# A helical minibinder against the NUDIX enzyme YjhB

The starting design is a 79-residue minibinder that lays its first helix across a strand and a neighboring helix of its target, the ADP-ribose pyrophosphatase YjhB from Thermoactinomycetaceae. All structures and binding effects described here are computed, and only experiments could confirm them.

Target sequence: MKDRGSVILIRGNRVALIKRVRDGMTFYVIPGGRIKEGESPEDATIREAFEELGVTIAIKERVAIIEFNGGLQYYFLGEITGGTFGTGQGKEFTQLDRKRGTFETVWMEIKDLADHDVRPREIADLLLTGSVK

Starting binder sequence: RRLTQEERDRARAQSLAVPGRAIAELARRGAGPDRERLRRRALRLREQVLAFPASDDPEVKRNLEIGRRNLDEAIRRLQ

Modelled complex:
Amino acid sequence: MKDRGSVILIRGNRVALIKRVRDGMTFYVIPGGRIKEGESPEDATIREAFEELGVTIAIKERVAIIEFNGGLQYYFLGEITGGTFGTGQGKEFTQLDRKRGTFETVWMEIKDLADHDVRPREIADLLLTGSVK
Amino acid sequence: RRLTQEERDRARAQSLAVPGRAIAELARRGAGPDRERLRRRALRLREQVLAFPASDDPEVKRNLEIGRRNLDEAIRRLQ
């Protein structure tokens, strides 16, 4: 299944991202992952937030749906309700994969999204408008 | 659960409207060094709006209209 759920977490003027460095290239992605069979987009997003970021969240609203590579990518505005940011326990954080490069959670100033390779660009541009709070 | 075709069509239409709105807002603020990037994206997205299959779904129609209006505005400002 190619569908994915991703969470926008905002604290002050910053948004939570996953920093990736692969083949000498640095880029940033909105945290999230594949929706499993029988799983709602919301539940997948909550599960992935814990796996990737180490936090529990409440979904506030669906901000966008974007079609990519034959699948749907759901973007939800969320709120952290517990856990400790940066303590994700997914395989990407506990098993190094040379093909995938490095994996680091970060808080980036929203104004700085214009200066970095943030994916998907559609969401970065939306955040830069200030319309997602 | 598996999305219906109706749900997928709605999602596709929204995927054009969301970036159209963002680009239009950034264009209104003065795109600066991003002018050409945003103009190319707006042109490509407009092509996808215009090529979108005909639909009787009111939500699809509304998102396509919102996308078209914002993209036309953005392209005009970014020329």

At the near end of helix 1, binder Arg8 and Ala11 rest against target Leu72, and Ala11 also meets target Ile65. Binder Arg8 and Arg12 form salt bridges with target Asp3 and Glu67, respectively. Farther along, binder Val18, Pro19, Ala22, Glu25, Leu26 and Arg29 follow the target helix from Glu122 to Thr129. From the binder's second helix, Arg37 and Arg41 both pair with target Asp125.

Each new design is made from the best one so far, the incumbent, and is compared with it. All mutations are in the binder.

## Along the binding face of helix 1

The first design carries Gln14→Arg, Pro19→Val and Arg29→Glu, and its predicted affinity falls far below that of the incumbent. In the starting design, Gln14 only grazes the target strand, Pro19 lies against target Glu122, and Arg29 donates hydrogen bonds to the backbone of target Leu128 and Thr129. The variant cannot be placed reliably, so its contacts are unknown. Glutamate cannot replace arginine as a donor to backbone carbonyls, which is one plausible cause, though any of the three mutations could contribute.

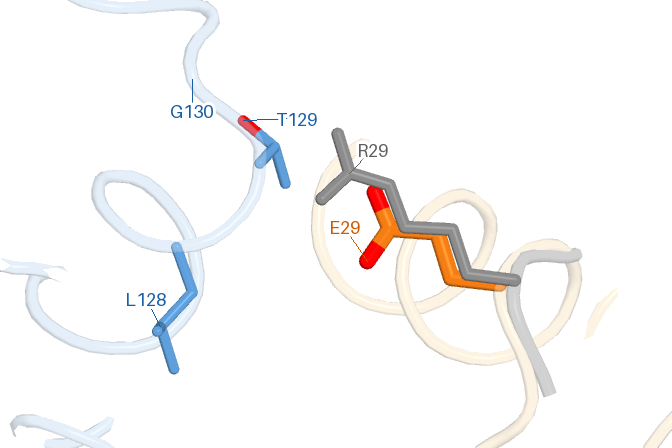
Arg29→Glu is shown on the earlier design's pose near target Leu128 and Thr129, with the old side chain gray, the new one orange and target residues blue. In every panel, a dashed line is a polar contact in that particular model; some don't hold up in repeat predictions, and the text doesn't count them.

The predicted effect of Leu3→Met with Ala11→Leu on binding is strongly favorable. Methionine at position 3 only brushes target Leu72 and Tyr74, as leucine did. Leu11 keeps alanine's contacts with target Ile65 and Leu72 and extends to Tyr74. A larger nonpolar side chain probably covers this hydrophobic patch more fully, although the comparison cannot divide the credit. Both mutations are carried forward.

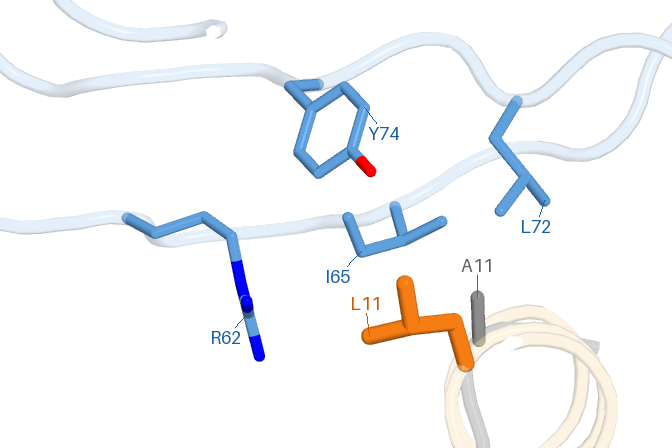
Ala11→Leu is shown among target Arg62, Ile65, Leu72 and Tyr74.

With Ser15→Thr, Pro19→Leu and Asp34→Arg, predicted binding improves greatly over the incumbent. Ser15 lay against target Ile65 and Ile66, whereas Thr15 meets Ala64 and hydrogen-bonds to the Ile65 backbone. Leu19 retains proline's contact with target Glu122 and adds Leu126. In the binder's loop, Asp34 hardly reached target Ala114, but Arg34 rests on it, bonds to its backbone and forms a salt bridge with target Asp115.

Added nonpolar contact and a better charge match could both help. The pose also shifts: binder Met3 settles against target Arg62 and Tyr74, and binder Leu11 reaches Arg62, while binder Arg8 gives up target Asp3, Gly70 and Leu72. All three mutations enter the incumbent.

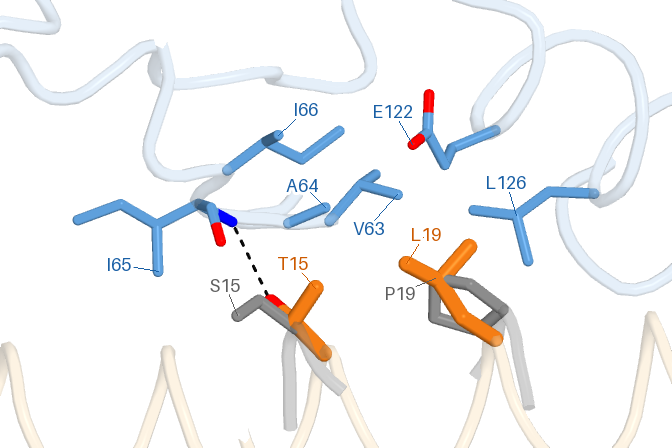
Ser15→Thr and Pro19→Leu are shown near target Ala64, Ile65, Glu122 and Leu126, with the old binder laid onto the new pose.

Binding to the target after Ala22→Glu and Leu26→Phe is predicted to be reduced. Ala22 nestles against target Asp125, Leu126 and Thr129; glutamate keeps only Thr129, to which it hydrogen-bonds. Phe26 keeps leucine's contact with target Asp125 but loses Thr129. Nearby, binder Val18, Glu25 and Arg29 lose contacts, while at the other end Glu7 and Arg8 gain some. The bulkier pair may lift this end of the binder off the target helix, and neither mutation is kept.

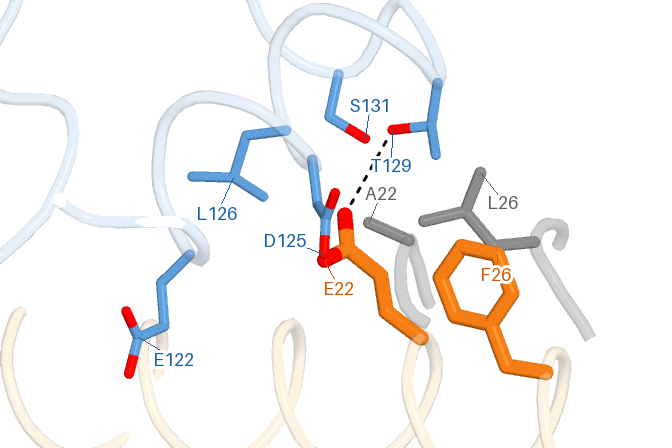
Ala22→Glu and Leu26→Phe are shown facing target Asp125, Leu126 and Thr129.

The Glu7→Ile variant has a much lower predicted affinity than the incumbent. Glu7 only skims target Arg62, and isoleucine finds no lasting partner. Binder Met3 loses target Arg62 and Tyr74, and binder Leu11 loses target Ala64, although binder Arg29 gains a bond to the target's Thr129 backbone. The glutamate may help seat this end through attraction to Arg62, but its faint direct contact does not explain so large a loss.

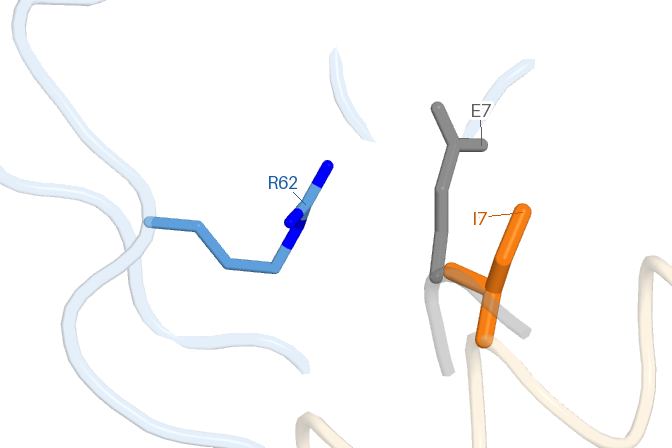
Glu7→Ile is shown beside target Arg62.

## Around target Asp125

For Arg41→Ala, the computed effect on binding is strongly unfavorable. Arg41 forms a salt bridge with target Asp125 and lies against target Arg121, despite their like charges. Alanine can offer neither the charge nor the reach, and the variant has no dependable pose. The arginine's interactions appear to be worth more than any repulsion it brings.

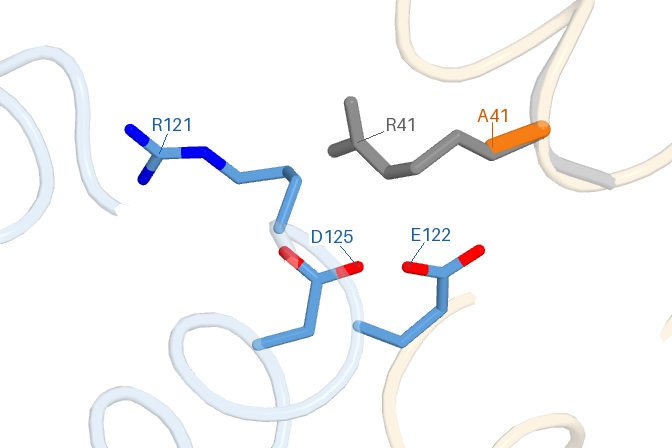
Arg41→Ala is shown on the earlier design's pose near target Arg121, Glu122 and Asp125.

With Ala22→Tyr and Arg41→Lys, modelled binding deteriorates sharply relative to the incumbent. No convincing complex emerges. Tyrosine may be too large for the space alanine occupies against target Asp125, Leu126 and Thr129. Lysine keeps the charge at position 41, but it is shorter than arginine and lacks the flat guanidinium group that pairs so well with a carboxylate. Either change could be responsible.

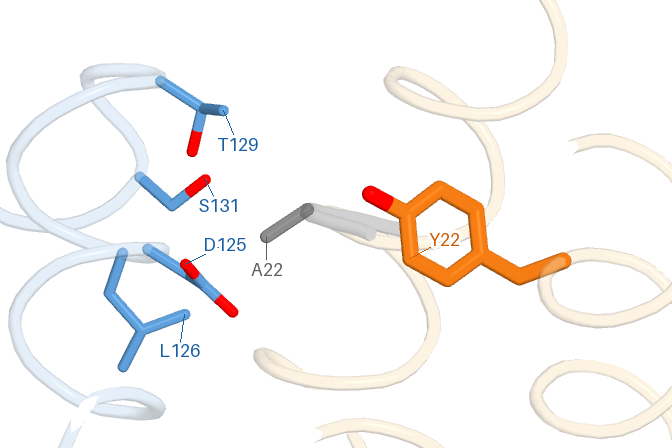
Ala22→Tyr is laid onto the earlier design's pose beside target Asp125, Leu126 and Thr129.

Binding after Ala22→Val and Glu25→Met is expected to be greatly reduced. Both original residues touch target Thr129, and where the variant sits is uncertain. Valine is only modestly larger than alanine, but it branches close to the backbone and favors helices less. That could matter where two helices approach closely, though the loss of Glu25 cannot be ruled out as the cause.

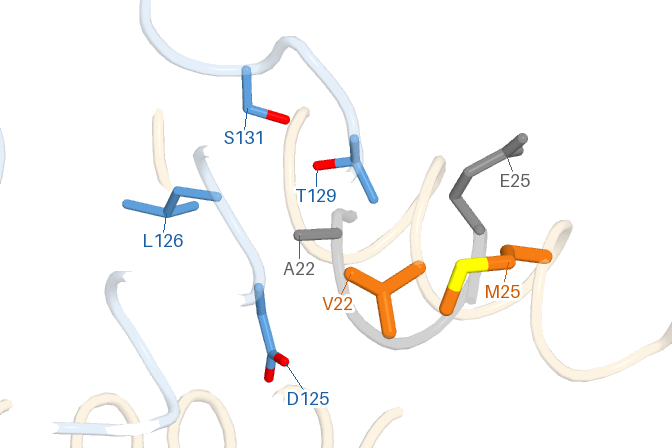
Ala22→Val and Glu25→Met are shown on the earlier design's pose near target Asp125, Leu126, Thr129 and Ser131.

In the variant with Arg8→Lys and Ala22→Ile, predicted affinity drops far below the incumbent's. Arg8 makes only glancing contact with target Ile65, Leu72 and Tyr74, while Ala22 sits directly on the target helix. Crowding by isoleucine is therefore the likelier explanation, but there is no trustworthy pose in which to check it.

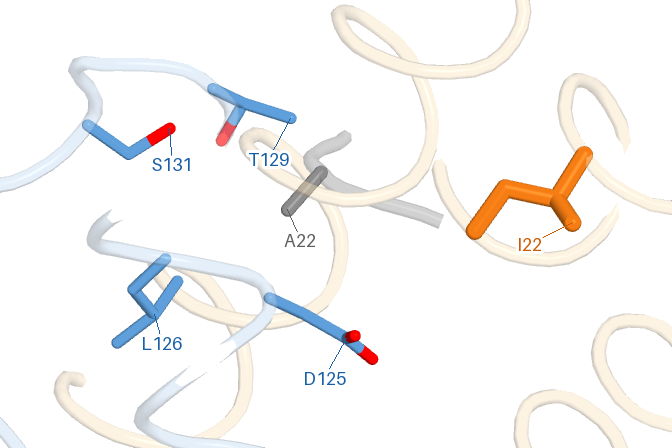
Ala22→Ile is placed on the earlier design's pose against target Asp125, Leu126 and Thr129.

## Arginines across the interface

The predicted effect of Arg12→Asn on binding is strongly unfavorable. Arg12 lies along target Ile65 and forms a salt bridge with target Glu67, showing how one long side chain can supply both packing and charge. Short, neutral asparagine probably serves neither purpose, and the binder no longer has a well-defined position.

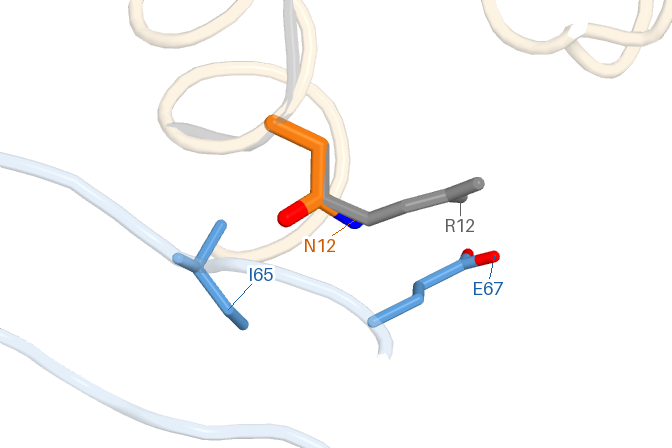
Arg12→Asn is shown on the earlier design's pose with target Ile65 and Glu67.

With Arg29→Asn, computed binding deteriorates steeply against the incumbent. Arg29 hydrogen-bonds to the backbone of target Leu128 and leans on Thr129, whereas Asn29 holds no consistent contact. The salt bridge between binder Arg44 and target Glu122 also disappears. Asparagine can donate hydrogen bonds, but it seems too short to deliver one to the end of the target helix.

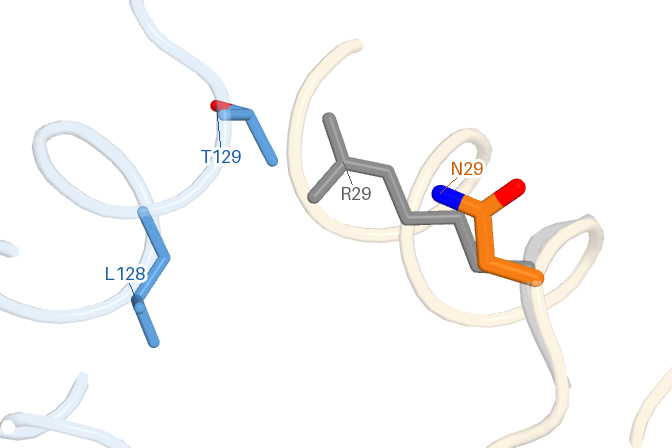
Arg29→Asn is shown next to target Leu128 and Thr129.

Binding to the target after Arg41→Leu is predicted to be much reduced. Leucine offers more packing surface than alanine did here, yet this variant also lacks a reliable placement. Nonpolar bulk apparently cannot stand in for the salt bridge to target Asp125.

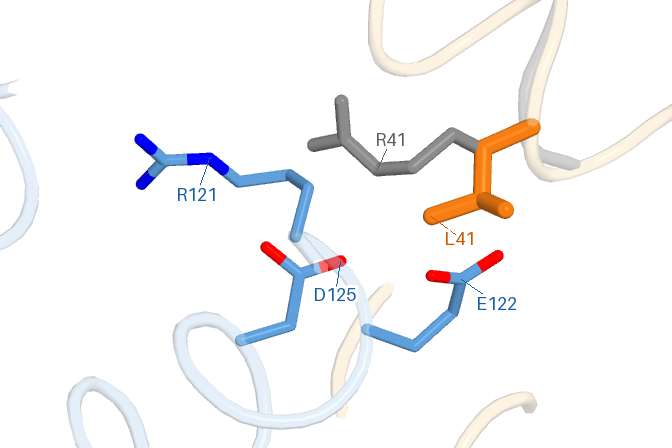
Arg41→Leu is laid onto the earlier design's pose beside target Arg121, Glu122 and Asp125.

The design combining Arg12→Phe, Arg29→Lys and Arg41→Tyr has far lower predicted affinity than the incumbent. It removes the charged partners of target Glu67 and Asp125 and shortens the side chain that reaches target Leu128. Its new contacts cannot be assigned. The result agrees with the single mutations at these positions, without showing whether lysine alone would serve at 29.

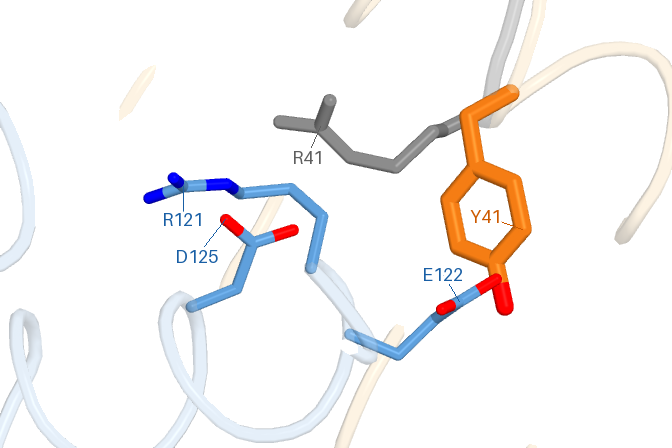
Arg41→Tyr is placed on the earlier design's pose near target Arg121, Glu122 and Asp125.

Together, Arg2→Tyr, Leu26→Phe and Arg41→Met have a strongly unfavorable effect on modelled binding. Arg2 has no stable partner on the target, Leu26 covers target Asp125 and Thr129, and Arg41 pairs with Asp125. The variant's pose is unresolved. Methionine is long and flexible but uncharged, so the missing salt bridge is again a suspect, as is Phe26, which appeared in an earlier setback.

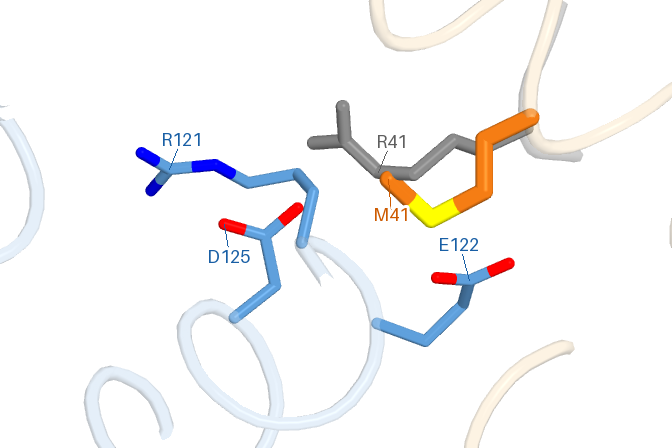
Arg41→Met is shown with target Arg121, Glu122 and Asp125.

## The target strand from Glu61 to Ile65

With Met3→Leu, predicted binding deteriorates severely relative to the incumbent. Met3 rests on target Arg62 and Tyr74, while leucine merely grazes Ile65 and Tyr74. Binder Leu11, Arg12 and Ala22 also lose their contacts with target Ala64, Ile65 and Asp125, respectively. This reversion isolates position 3: methionine matters in the present pose, although it made little contact when introduced. Its unbranched chain may fit where leucine's fork cannot.

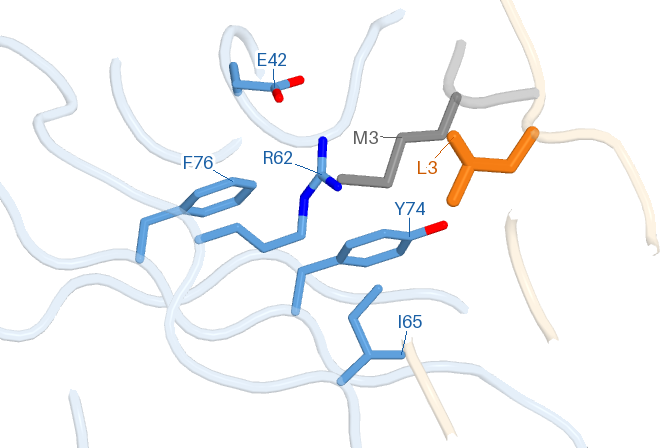
Met3→Leu is shown among target Arg62, Ile65, Tyr74 and Phe76.

Binding after Leu11→Ala and Leu26→Arg is computed to be greatly reduced. Leu11 spans target Arg62, Ala64 and Ile65, a stretch that alanine is probably too small to cover. Arginine at 26 might in principle pair with target Asp125, but it replaces a packing leucine in a region already rich in positive charge. No credible pose results, and the two effects cannot be separated.

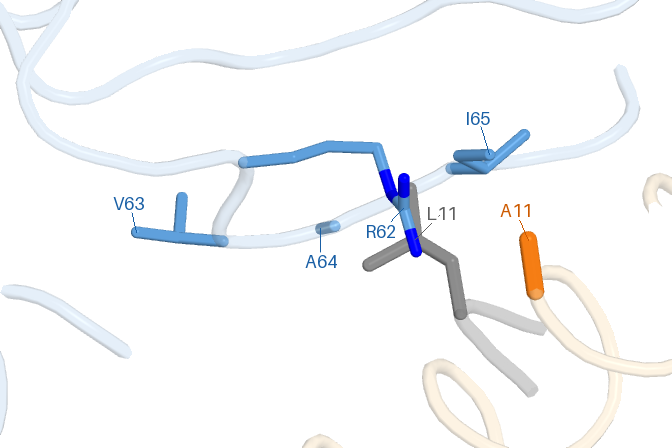
Leu11→Ala is shown over target Arg62, Val63, Ala64 and Ile65.

The Val18→Lys variant has increased predicted affinity relative to the incumbent. Valine touches target Leu126; lysine instead reaches the strand, forming a salt bridge with target Glu61 and a hydrogen bond to the backbone of target Val63. These polar interactions apparently outweigh the nonpolar contact given up, so a hydrophobic residue at an interface is not always the best occupant of its position. Lys18 joins the incumbent.

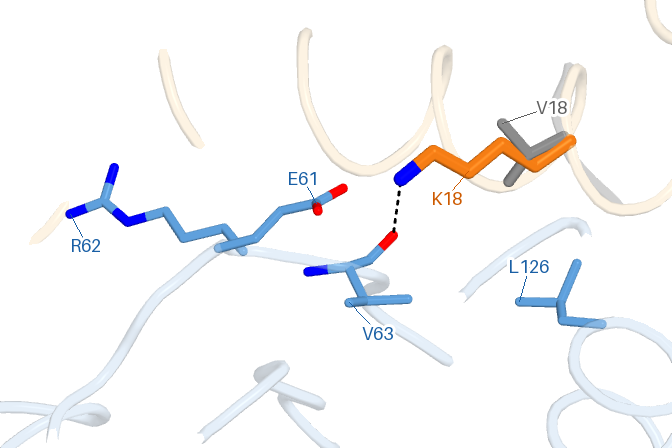
Val18→Lys is shown with target Glu61, Val63 and Leu126.

The predicted effect of Lys18→Arg with Arg44→Lys on binding is essentially null. Arg18 preserves the interactions with target Glu61 and Val63 and adds hydrogen bonds to target Ser131. Lys44, however, loses the salt bridge that arginine made with target Glu122. A gain and a loss may cancel, or both may be small. The incumbent stays.

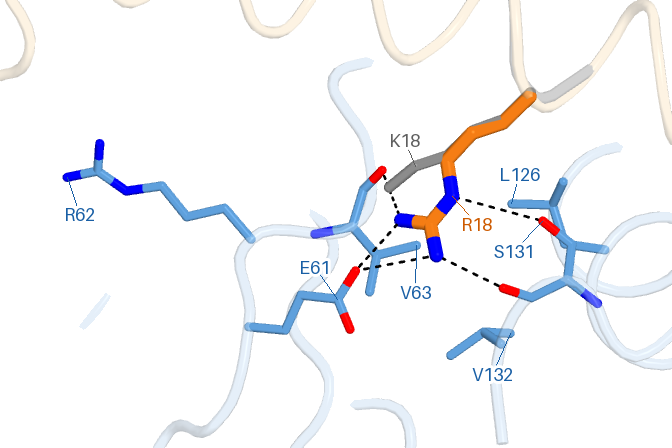
Lys18→Arg is shown near target Glu61, Val63 and Ser131.

## The whole interface

The best design overall carries Leu3→Met, Ala11→Leu, Ser15→Thr, Val18→Lys, Pro19→Leu and Asp34→Arg. It is predicted to bind far better than the starting design, and its interface is modelled with confidence.

Final binder sequence: RRMTQEERDRLRAQTLAKLGRAIAELARRGAGPRRERLRRRALRLREQVLAFPASDDPEVKRNLEIGRRNLDEAIRRLQ

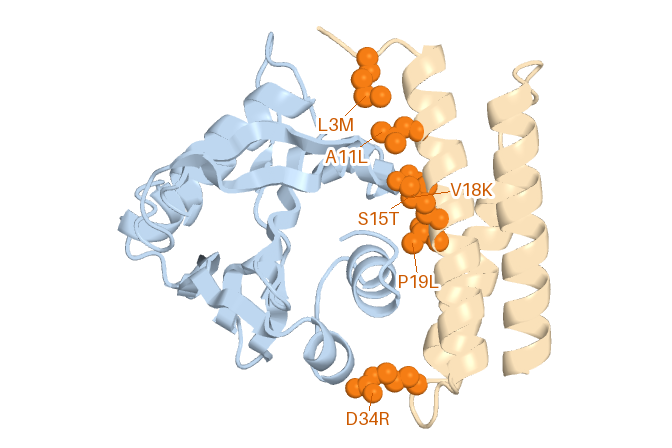
The final complex is shown with the target pale blue, the binder pale orange and the side chains that differ from the start as orange spheres.

The predictions favor a binder that engages both the target strand and the adjacent helix. On the strand side, they favor flexible methionine at binder position 3 against target Arg62 and Tyr74, and leucine at 11 over target Arg62, Ala64 and Ile65. Threonine at 15 bonds to the strand's backbone, and a long, positive side chain at 18 pairs with target Glu61. On the helix side, the favored arrangement is a small alanine at binder position 22 between leucines at 19 and 26.

Around this core, the predictions favor binder arginines: at 12 along target Ile65, at 29 for the backbone of target Leu128, at 34 for target Asp115, and at 41 for target Asp125. Binder Arg44 pairs with target Glu122, though its importance is less clear. The preferences at positions 11, 15, 19, 22, 26 and 34 rest on combined mutations and are correspondingly less certain.

The changes to avoid, on these predictions, are enlarging binder position 22, shortening Arg12 or Arg29, replacing Arg41, returning position 3 to leucine, and exchanging Glu7 for isoleucine, however peripheral that glutamate looks.